Substitutions in an antibody Fv against ribosomal protein bS20

Target, small ribosomal subunit protein bS20 of Lysinibacillus sphaericus: MPNIKSAIKRVKVNEKANIANSQAKSAMRTTVKKAENAVAENAENKQELLQAAFKSLDKAASKGLIHKNAAARKKSRLAKKA

Starting Fv: VH: QVQLQESGPGLVKPSETLSLTCTVSGFLSTGEFYHWVRQAPGKGLEWLGVILGNVFIRYNTPFTSRLTISVDTSKNQFSLKLSSVTAADTAVYYCARTDQNGLQHWGQGTLVTVSS VL: EIVLTQSPDFQSVTPKEKVTITCRASQSIGKNLHWYQQKPDQSPKLLIKHASTLVSGIPSRFSGSGSGTDFTLTINSLEAEDAATYYCQQNKKFRWTFGQGTKLEIK

This is the structural model for those sequences.
């Protein structure tokens, strides 16, 4: 027995989830980018940033924001360049 | 509070493979650097290698042909294999984990003697 | 390869005195230098990270300084429990290296 009030609530919940997921993906991409730049520049903190990128990729994969295979490929690419 | 513990045979024959396991209490994070360090009797600390996320592995130069570091996340363990050992490989072997930049967490160490 | 050379190798010290240990790197490592204390039959313990940052729980009589190639560990008022071997360690490059160690004994 669908009703308009239940449909409106579902749309609002989906919108909040989409915004939160987009913000989480953006934060993960920023962390990975910082690691890529640190490795390319041989920065003093590259090991710390590499570690943070691995944690961020694993967290995003565990939340389903990216596929675990995509996280694994990105970690492998970072590891090769470091 | 994370805890690490080394395990494995205390005696290994020359030319054979030294094999050790480090067990991480609770959960082995694939976002942390896990290291092996050794110390020959009466000598200083020698860094052997590191693993991060099962894909980032680096070995100290003298060991690149003999050393393998691996991780088994299902068992919360990471391992060391050192092939073709001699008496010079007799040492206390430590596993350790970085907390940010330093080696903050250390196992108790295990003595491995290479002798006939 | 980055070689770390500590000085002195050994020092006999009197309680309450100031003790200084140096570590020199063969090439610049910025502040990527860490200090460890190891007592007999014990695992090493991290004292100082990033050249000068005191690790939580380490007594304030320990301090570190330096950048680039020259680094110093200072114990401002030595206590008997500070008798140990001290190591510096660099993580600028992934062939991480330790200094050869400095052993402190109580007179």
């Amino acid at each position: 027995m669908p009703n308009i009030k239940s449909a409106i609530k579902r749309v609002k919940v989906n919108e909040k989830a989409n915004i939160a997921n987009s913000q989480a993906k953006s934060a993960m991409r920023t962390t990975v980018k910082k690691a890529e730049n640190a490795v390319a520049e041989n920065a003093e903190n590259k090991q710390e940033l590499l570690q943070a990128a691995f944690k961020s990729l694993d967290k995003a994969a565990s939340k389903g924001l990216i596929h675990k295979n995509a996280a694994a490929r990105k970690k492998s690419r970072l590891a090769k360049k470091a | 509070q994370v805890q690490l513990q080394e395990s494995g045979p205390g005696l290994v024959k020359p030319s054979e493979t030294l094999s050790l396991t480090c067990t991480v209490s609770g959960f082995l994070s694939t976002g942390e650097f896990y290291h092996w360090v050794r110390q020959a009797p009466g000598k200083g600390l020698e860094w052997l290698g590191v693993i991060l996320g099962n894909v980032f592995i680096r070995y100290n130069t003298p060991f690149t042909s003999r050393l393998t570091i691996s991780v088994d996340t299902s068992k919360n363990q990471f391992s060391l294999k050192l092939s073709s050992v001699t008496a010079a490989d007799t040492a206390v072997y430590y596993c350790a984990r970085t907390d940010q930049n330093g080696l903050q967490h250390w196992g108790q160490g295990t003595l491995v003697t290479v002798s006939s | 390869e980055i070689v770390l050379t500590q000085s002195p190798d050994f020092q006999s010290v009197t309680p309450k005195e100031k003790v200084t240990i140096t570590c020199r790197a063969s090439q610049s490592i910025g502040k990527n230098l860490h200090w460890y204390q190891q007592k007999p039959d014990q695992s090493p313990k991290l004292l100082i990270k990033h050249a000068s940052t005191l690790v939580s729980g380490i007594p304030s009589r320990f301090s570190g300084s330096g950048s680039g190639t020259d680094f110093t560990l200072t114990i401002n008022s030595l206590e008997a429990e500070d008798a140990a071997t001290y190591y510096c360690q660099q993580n600028k490059k992934f062939r991480w290296t330790f200094g050869q160690g400095t052993k402190l004994e109580i007179k």

The site comprised a helical face from Lys46 to Asp58, the preceding stretch from Val39 to Glu44, and a C-terminal patch from Lys75 to Ala82. Binder residues are marked HC (heavy chain) or LC (light chain), and unmarked residues are the target's. Numbering runs sequentially along each chain. None of these antibodies was made or assayed; all structures and binding effects are predictions.

Each step modified the template, meaning the best design so far, which was initially the starting Fv.

Step 1 changed LC Lys92 to Gln and LC Phe94 to Thr. The lysine had grazed Asn42, Glu44 and Gln47, while the ring lay against Gln47. Predicted affinity was about the same, and the template was kept. LC Gln92 settled against Glu44 and LC Thr94 made only faint contact, so small gains and losses may have cancelled.

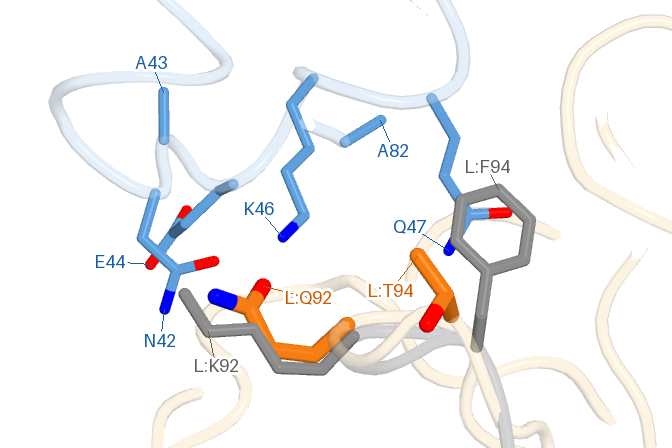
LC Lys92 to Gln and LC Phe94 to Thr near Glu44 and Gln47, with old side chains gray, new ones orange and target residues blue. Only one of the repeated predictions is pictured each time, with dashes for its possible hydrogen bonds; the discussion ignores those that don't recur across predictions.

Step 2 took HC Glu32 to Asn and HC Phe33 to Gln. The glutamate had hydrogen-bonded to Gln51 and formed a salt bridge with Lys55; the ring had covered Gln47 and Gln51. By the model, the variant was far less likely to bind, and it was dropped. It could not be placed reliably on the target, leaving no contacts to explain the result.

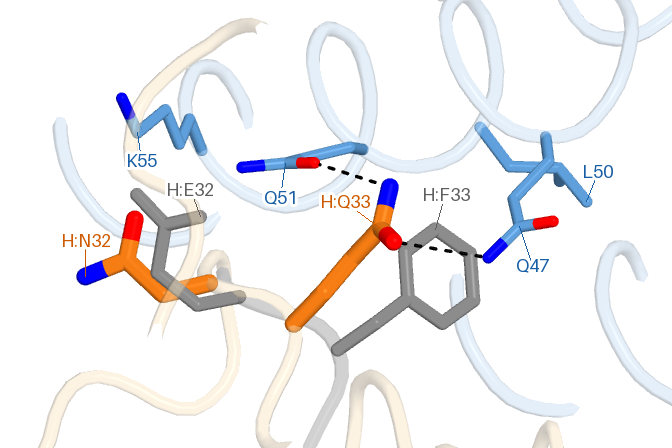
HC Glu32 to Asn and HC Phe33 to Gln beside Gln47, Gln51 and Lys55.

Step 3 combined HC Phe33 to Asn, HC Val55 to His and LC Phe94 to His. Both rings had met Gln47, and the valine had touched Phe54 and Lys75. Predicted affinity was far lower, so the template stood. No dependable binding geometry emerged, perhaps because several nonpolar contacts were made polar at once.

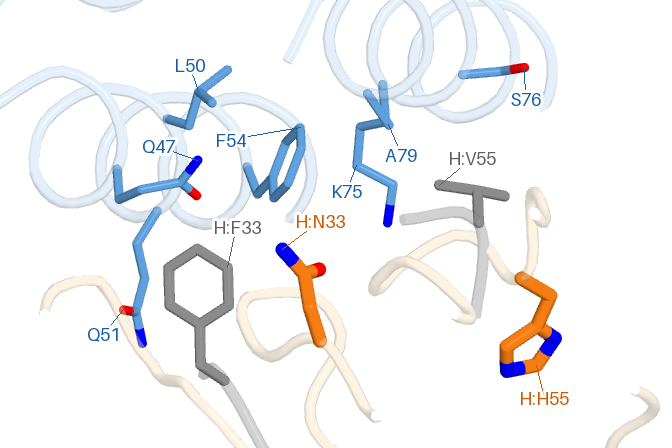
HC Val55 to His and HC Phe33 to Asn with Gln47, Gln51, Phe54 and Lys75.

Step 4 changed HC Gly31 to Lys, HC Glu32 to Gln and HC Gly53 to Asn. The HC Gly31 backbone had bonded to Gln51, the glutamate had engaged Gln51 and Lys55, and HC Gly53 had brushed Phe54. The modelled interface deteriorated severely, and the set was discarded. Placement was again uncertain, though adding positive charge near Lys55 may have been unfavorable.

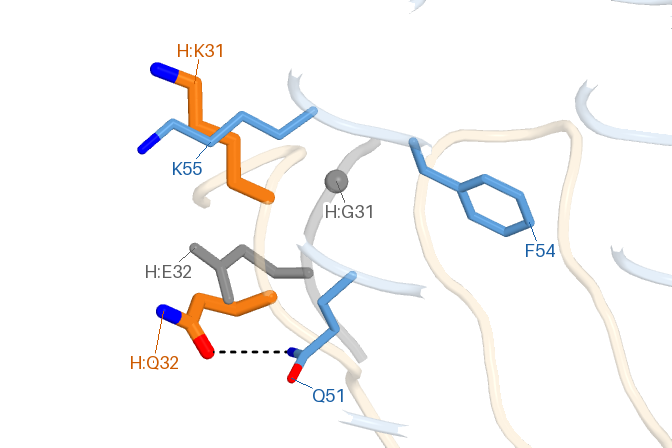
HC Gly31 to Lys and HC Glu32 to Gln facing Gln51, Phe54 and Lys55.

Step 5 paired HC Gly31 to Tyr with LC Gly30 to Arg. These glycines had offered, respectively, a backbone hydrogen bond to Gln51 and a glancing contact with Glu44. Predicted affinity was higher, and this became the template. HC Tyr31 kept the backbone bond, lay across Phe54, Lys55 and Asp58, and hydrogen-bonded to Asp58; LC Arg30 bonded to the Asn42 backbone. Together these apparently outweighed losing the HC Thr30 bond to Asp58 and the HC Glu32 salt bridge.

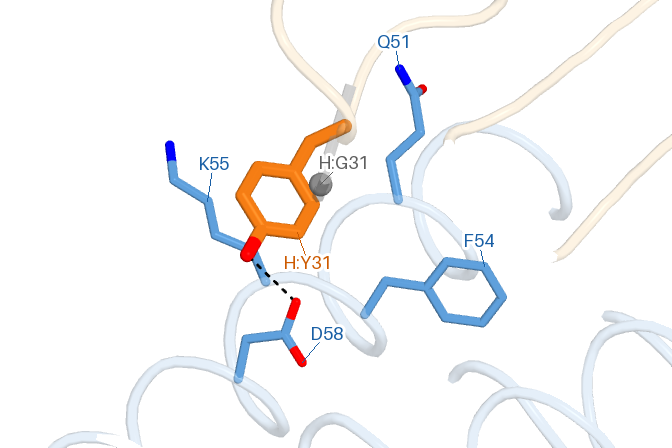
HC Gly31 to Tyr alongside Gln51, Phe54, Lys55 and Asp58.

Step 6 took HC Tyr31 to Asn and LC Lys31 to Arg. The tyrosine had spanned Phe54, Lys55 and Asp58, whereas the lysine scarcely reached Glu44. The pair was rejected with much lower predicted affinity. HC Asn31 still met Gln51, Phe54 and Lys55 but left Asp58 to HC Thr30. Since LC Arg31 remained peripheral, losing the aromatic side chain was the likelier cause.

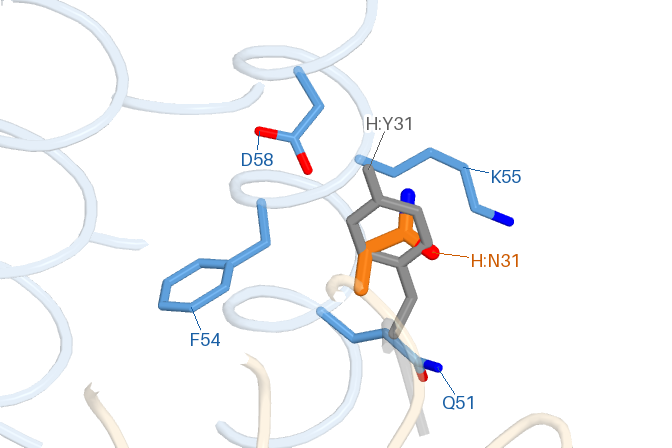
HC Tyr31 to Asn opposite Phe54, Lys55 and Asp58.

Step 7 changed HC Arg58 to Val and LC Lys31 to His. The arginine had hydrogen-bonded to the Ala79 backbone, and the lysine had skimmed Glu44. By the model, this design was probably less likely to bind, and it was set aside. The LC His31 backbone bonded to Glu44, but HC Val58 found no lasting contact. Valine lacks arginine's reach and donor groups, which may matter at a helix end with exposed carbonyls.

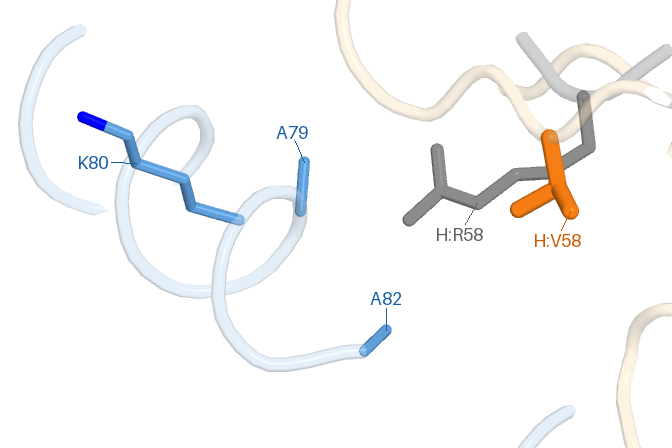
HC Arg58 to Val near Ala79, Lys80 and Ala82.

Step 8 combined HC Phe56 to Leu with LC Lys31 to Arg. The ring had rested on Leu50, Ala79 and Ala82, with the lysine at the edge of Glu44. The modelled interface improved, and both substitutions entered the template. HC Leu56 packed only against Ala79, and LC Phe94 eased off Gln47, while LC Arg31 and LC Asn32 gained backbone-mediated hydrogen bonds with Glu44. A closer fit to that loop may have helped, but neither substitution was tested alone.

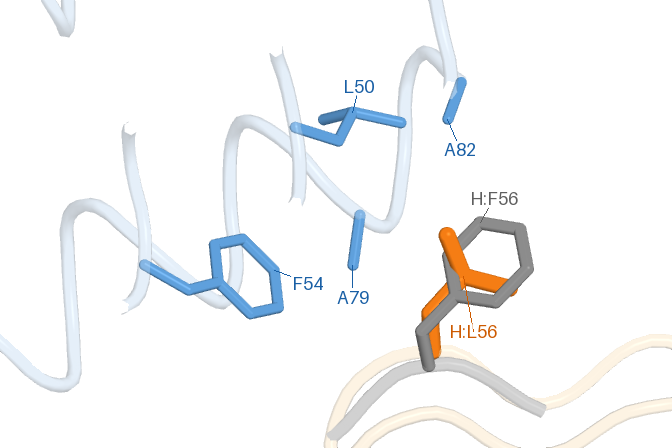
HC Phe56 to Leu among Leu50, Phe54, Ala79 and Ala82.

Step 9 introduced HC Leu52 to Phe, HC Gln100 to Gly and LC Arg30 to Gly. The leucine had contacted Phe54, the glutamine had grazed Glu48, and the arginine had met Glu44 and the Asn42 backbone. Predicted affinity hardly moved, and nothing was adopted. HC Phe52 added Leu50 and Gln51, possibly offsetting the light chain's lost bonds to Asn42 and Glu44.

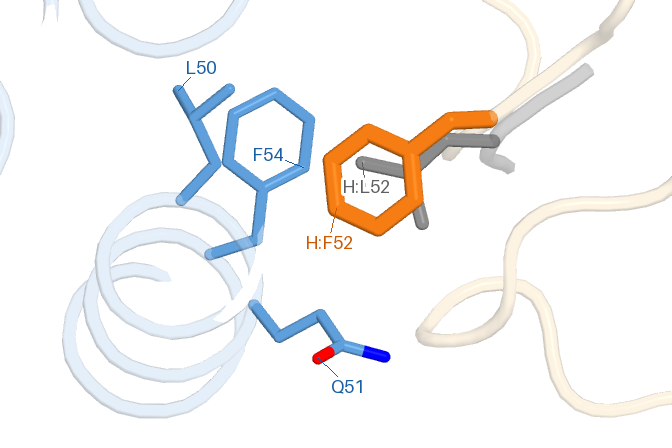
HC Leu52 to Phe beside Leu50, Gln51 and Phe54.

Step 10 changed HC Tyr31 to Glu, HC Leu56 to Trp and LC Asn32 to Lys. The old residues had engaged the Gln51 to Asp58 face, Ala79 and Glu44, respectively. Binding became far less likely, by the model, and the template stayed. With no trustworthy complex, repulsion from Asp58 and crowding by tryptophan remained conjectures.

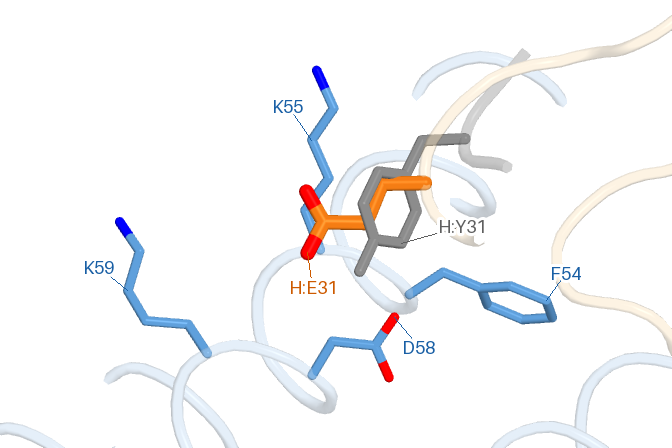
HC Tyr31 to Glu with Phe54, Lys55, Asp58 and Lys59.

Step 11 took HC Gln100 to Lys, LC Asn91 to Asp and LC Lys92 to Tyr. The first two had lightly touched Glu48 and Gln47, respectively, and LC Lys92 had hydrogen-bonded with Asn42. Predicted affinity was slightly higher, and all three were carried forward. HC Lys100 lay against Glu48, LC Asp91 bonded to Gln47, and LC Tyr92 both covered and bonded to Asn42. Nearby, LC Arg30 reached the Glu41 backbone, and an LC Arg31 salt bridge replaced the backbone-mediated bonds with Glu44. Better matching of this acidic, amide-rich patch plausibly supplied the small gain.

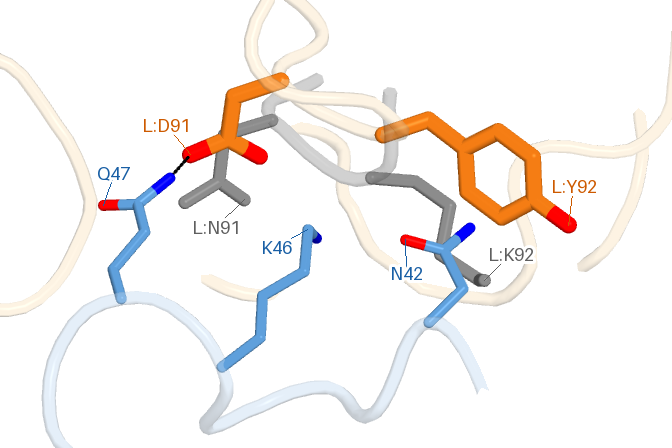
LC Lys92 to Tyr and LC Asn91 to Asp near Asn42, Lys46 and Gln47.

Step 12 combined LC Arg31 to Lys, LC Phe94 to Tyr and LC Trp96 to Leu. The arginine had paired with Glu44, the tryptophan had brushed Gln47, and the phenylalanine by now sat among Val39, Lys46, Gln47, Leu50 and Ala82. The modelled interface deteriorated sharply, and the variant was dropped. LC Tyr94 lost Val39 and Leu50, LC Leu96 had no stable partner, and the salt bridge and the LC Asp91 bond to Gln47 disappeared. A hydroxyl may suit that partly nonpolar pocket poorly, or the tryptophan may have supported the loop.

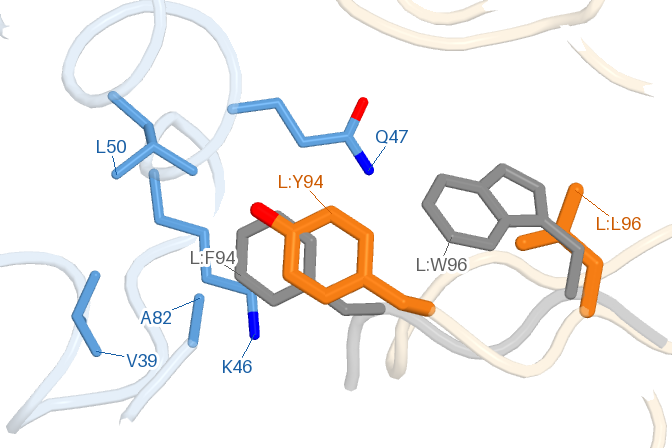
LC Phe94 to Tyr and LC Trp96 to Leu with Val39, Gln47, Leu50 and Ala82.

Step 13 changed HC Val55 to Tyr and LC Tyr92 to Gln. The valine had touched Phe54 and Lys75, and the tyrosine Asn42. Predicted affinity stayed level, leaving the template in place. HC Tyr55 extended to Ala72 and Ser76, but HC Leu56 left Ala79, and LC Gln92 bonded to Asn42 without packing against it. Contact seemed simply to have been redistributed.

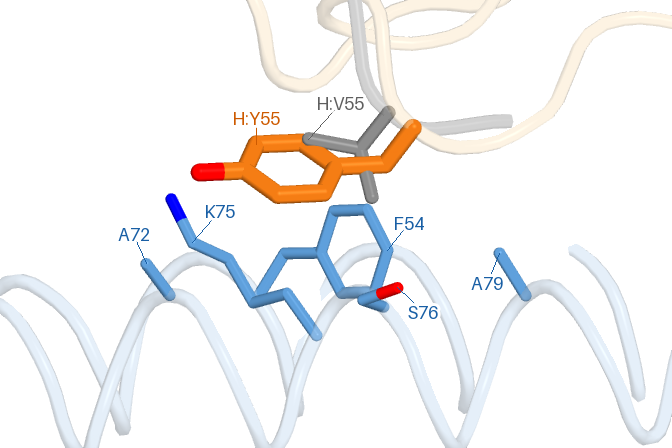
HC Val55 to Tyr facing Phe54, Ala72, Lys75 and Ser76.

Step 14 paired HC Ser29 to Asp with LC Arg31 to Lys. The serine had no regular target partner, while the arginine had formed the Glu44 salt bridge. By the model, the design was about as likely to bind, and it was not retained. HC Asp29 stayed clear of the target, the salt bridge went, and LC Tyr92 lost its Asn42 bond, suggesting that these polar links were dispensable.

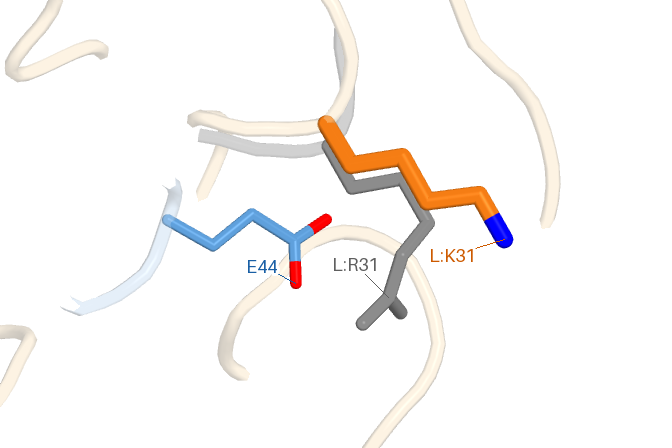
LC Arg31 to Lys next to Glu44.

Step 15 took HC Tyr31 to Gly, HC Lys100 to Gln and LC Arg31 to Lys. Their partners had been the Gln51 to Asp58 face, Glu48 and Glu44, respectively. Predicted affinity was lower, and the template held. HC Gly31 and LC Lys31 made only marginal contact, while HC Gln100 still met Glu48. HC Thr30 and HC Glu32 recovered their original interactions, but HC Arg58 lost Ala79. Since step 14 had tolerated LC Lys31, the missing tyrosine was the leading suspect.

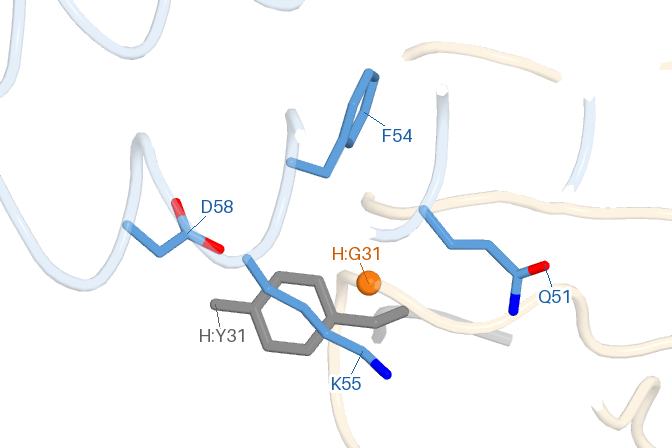
HC Tyr31 to Gly beside Gln51, Phe54, Lys55 and Asp58.

Step 16 introduced HC Glu32 to Tyr, LC Arg30 to Gly and LC Arg31 to Lys. These had bonded, in order, to Gln51, the Glu41 and Asn42 backbone, and Glu44. The modelled interface was comparable overall, and the template was unchanged. All those bonds vanished, but others may have compensated: HC Asp99 with Gln51, LC Asn32 with Lys46, and LC His50 with Glu44.

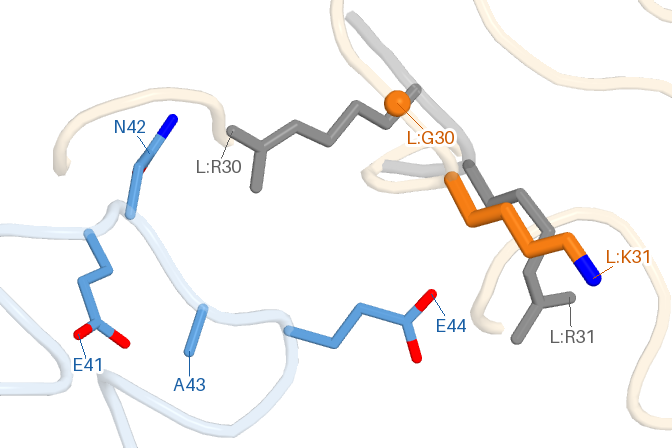
LC Arg30 to Gly and LC Arg31 to Lys along Glu41, Asn42 and Glu44.

Step 17 changed LC Arg31 to Thr and LC Phe94 to Thr. The arginine had paired with Glu44, and the ring had occupied the pocket bordered by Val39, Leu50 and Ala82. The variant was less likely to bind, by the model, and was discarded. LC Thr31 hydrogen-bonded to Glu44 and LC Thr94 to Lys46, but the pocket packing was gone. Threonine may have cost more here than in step 1 because the ring had then packed only against Gln47.

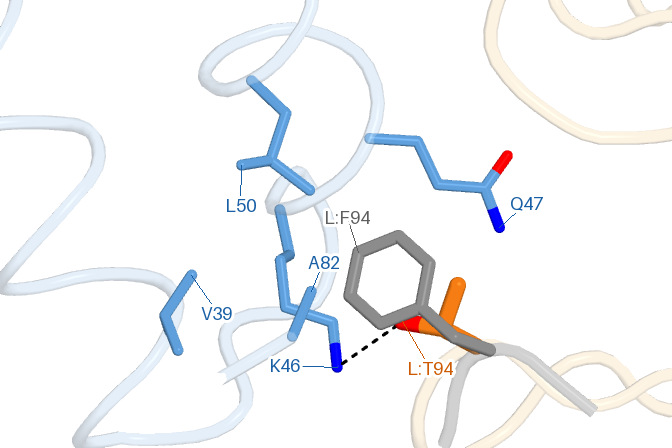
LC Phe94 to Thr among Val39, Lys46, Gln47, Leu50 and Ala82.

Step 18 combined HC Leu52 to Tyr with LC Arg30 to Asn. The leucine had rested on Leu50 and Phe54, and the arginine had bonded to the Glu41 and Asn42 backbone. The modelled interface deteriorated, so neither was kept. HC Tyr52 met the same residues as HC Phe52 had, LC Asn30 only grazed Asn42, and LC Tyr92 lost its bond there. Since step 9 had tolerated both a ring and loss of this arginine, the hydroxyl near nonpolar residues was a possible cause.

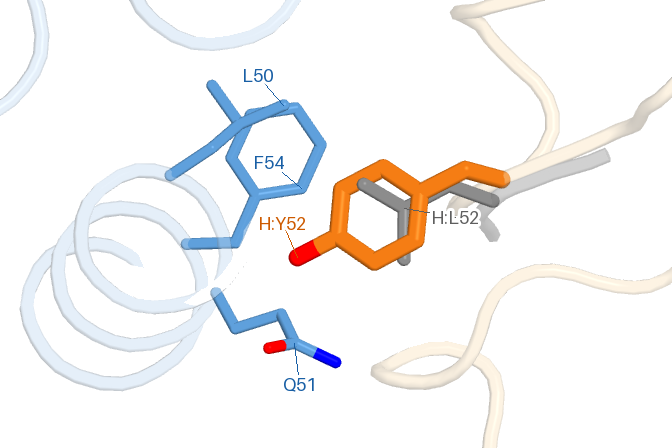
HC Leu52 to Tyr opposite Leu50, Gln51 and Phe54.

Step 19 took HC Thr98 to Tyr and LC His50 to Asn, residues that had just reached Gln47 and Glu44, respectively. Predicted affinity was essentially unchanged, and the template remained. HC Tyr98 lay against Gln47 and Glu48 and bonded to the latter, while LC Asn50 stayed marginal. Lost light-chain bonds to Asn42 and Glu44 perhaps balanced the gain.

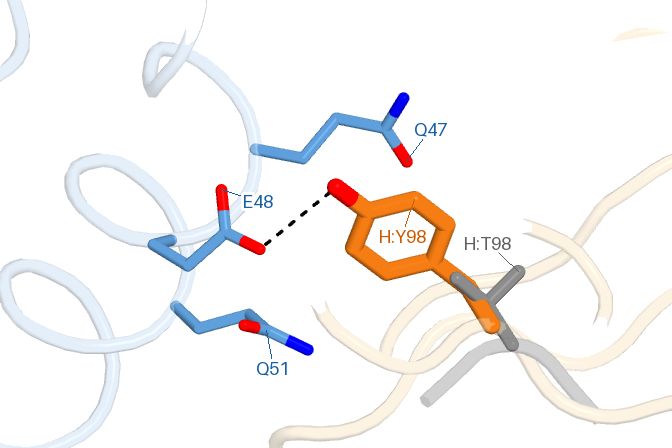
HC Thr98 to Tyr near Gln47, Glu48 and Gln51.

The best design was the template from step 11, with far higher predicted affinity than the start. It carried HC Tyr31, HC Leu56, HC Lys100, LC Arg30, LC Arg31, LC Asp91 and LC Tyr92.

Final Fv: VH: QVQLQESGPGLVKPSETLSLTCTVSGFLSTYEFYHWVRQAPGKGLEWLGVILGNVLIRYNTPFTSRLTISVDTSKNQFSLKLSSVTAADTAVYYCARTDKNGLQHWGQGTLVTVSS VL: EIVLTQSPDFQSVTPKEKVTITCRASQSIRRNLHWYQQKPDQSPKLLIKHASTLVSGIPSRFSGSGSGTDFTLTINSLEAEDAATYYCQQDYKFRWTFGQGTKLEIK

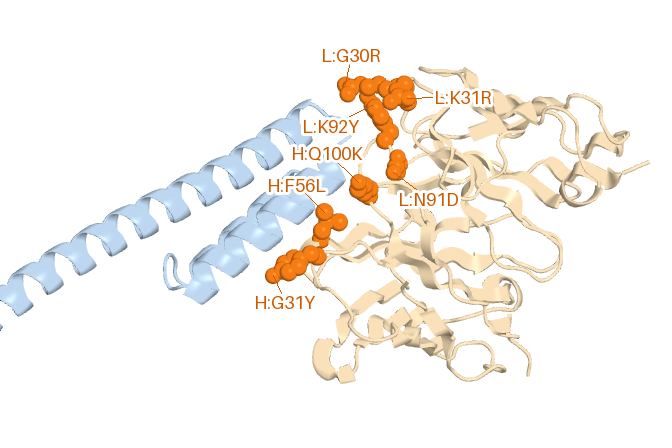
The final complex, with the target pale blue, the binder pale orange and side chains that differ from the start as orange spheres.

Against this target, the predictions favored aromatic and aliphatic packing along the helical face, bordered by polar contacts. The clearest preferences were for HC Tyr31, covering Phe54 and Lys55 and bonding to Asp58, and for LC Phe94 among Val39, Leu50 and Ala82. HC Phe33 covered Gln47 and Gln51, nonpolar HC Leu52, HC Val55 and HC Leu56 suited the surface formed by Leu50, Phe54 and Ala79, and HC Arg58 probably helped as a long donor to the C-terminal backbone. HC Lys100, LC Asp91 and LC Tyr92 jointly gave a slight predicted advantage at Glu48, Gln47 and Asn42. LC Arg30 and LC Arg31 suited the acidic edge but were replaceable.

The predictions disfavored designs with small or charged residues replacing HC Tyr31, amides replacing HC Phe33, tyrosine replacing HC Leu52, or more polar side chains replacing a well-seated LC Phe94. Each preference was inferred from grouped substitutions, and extra contacts at one position often brought no predicted gain when others loosened.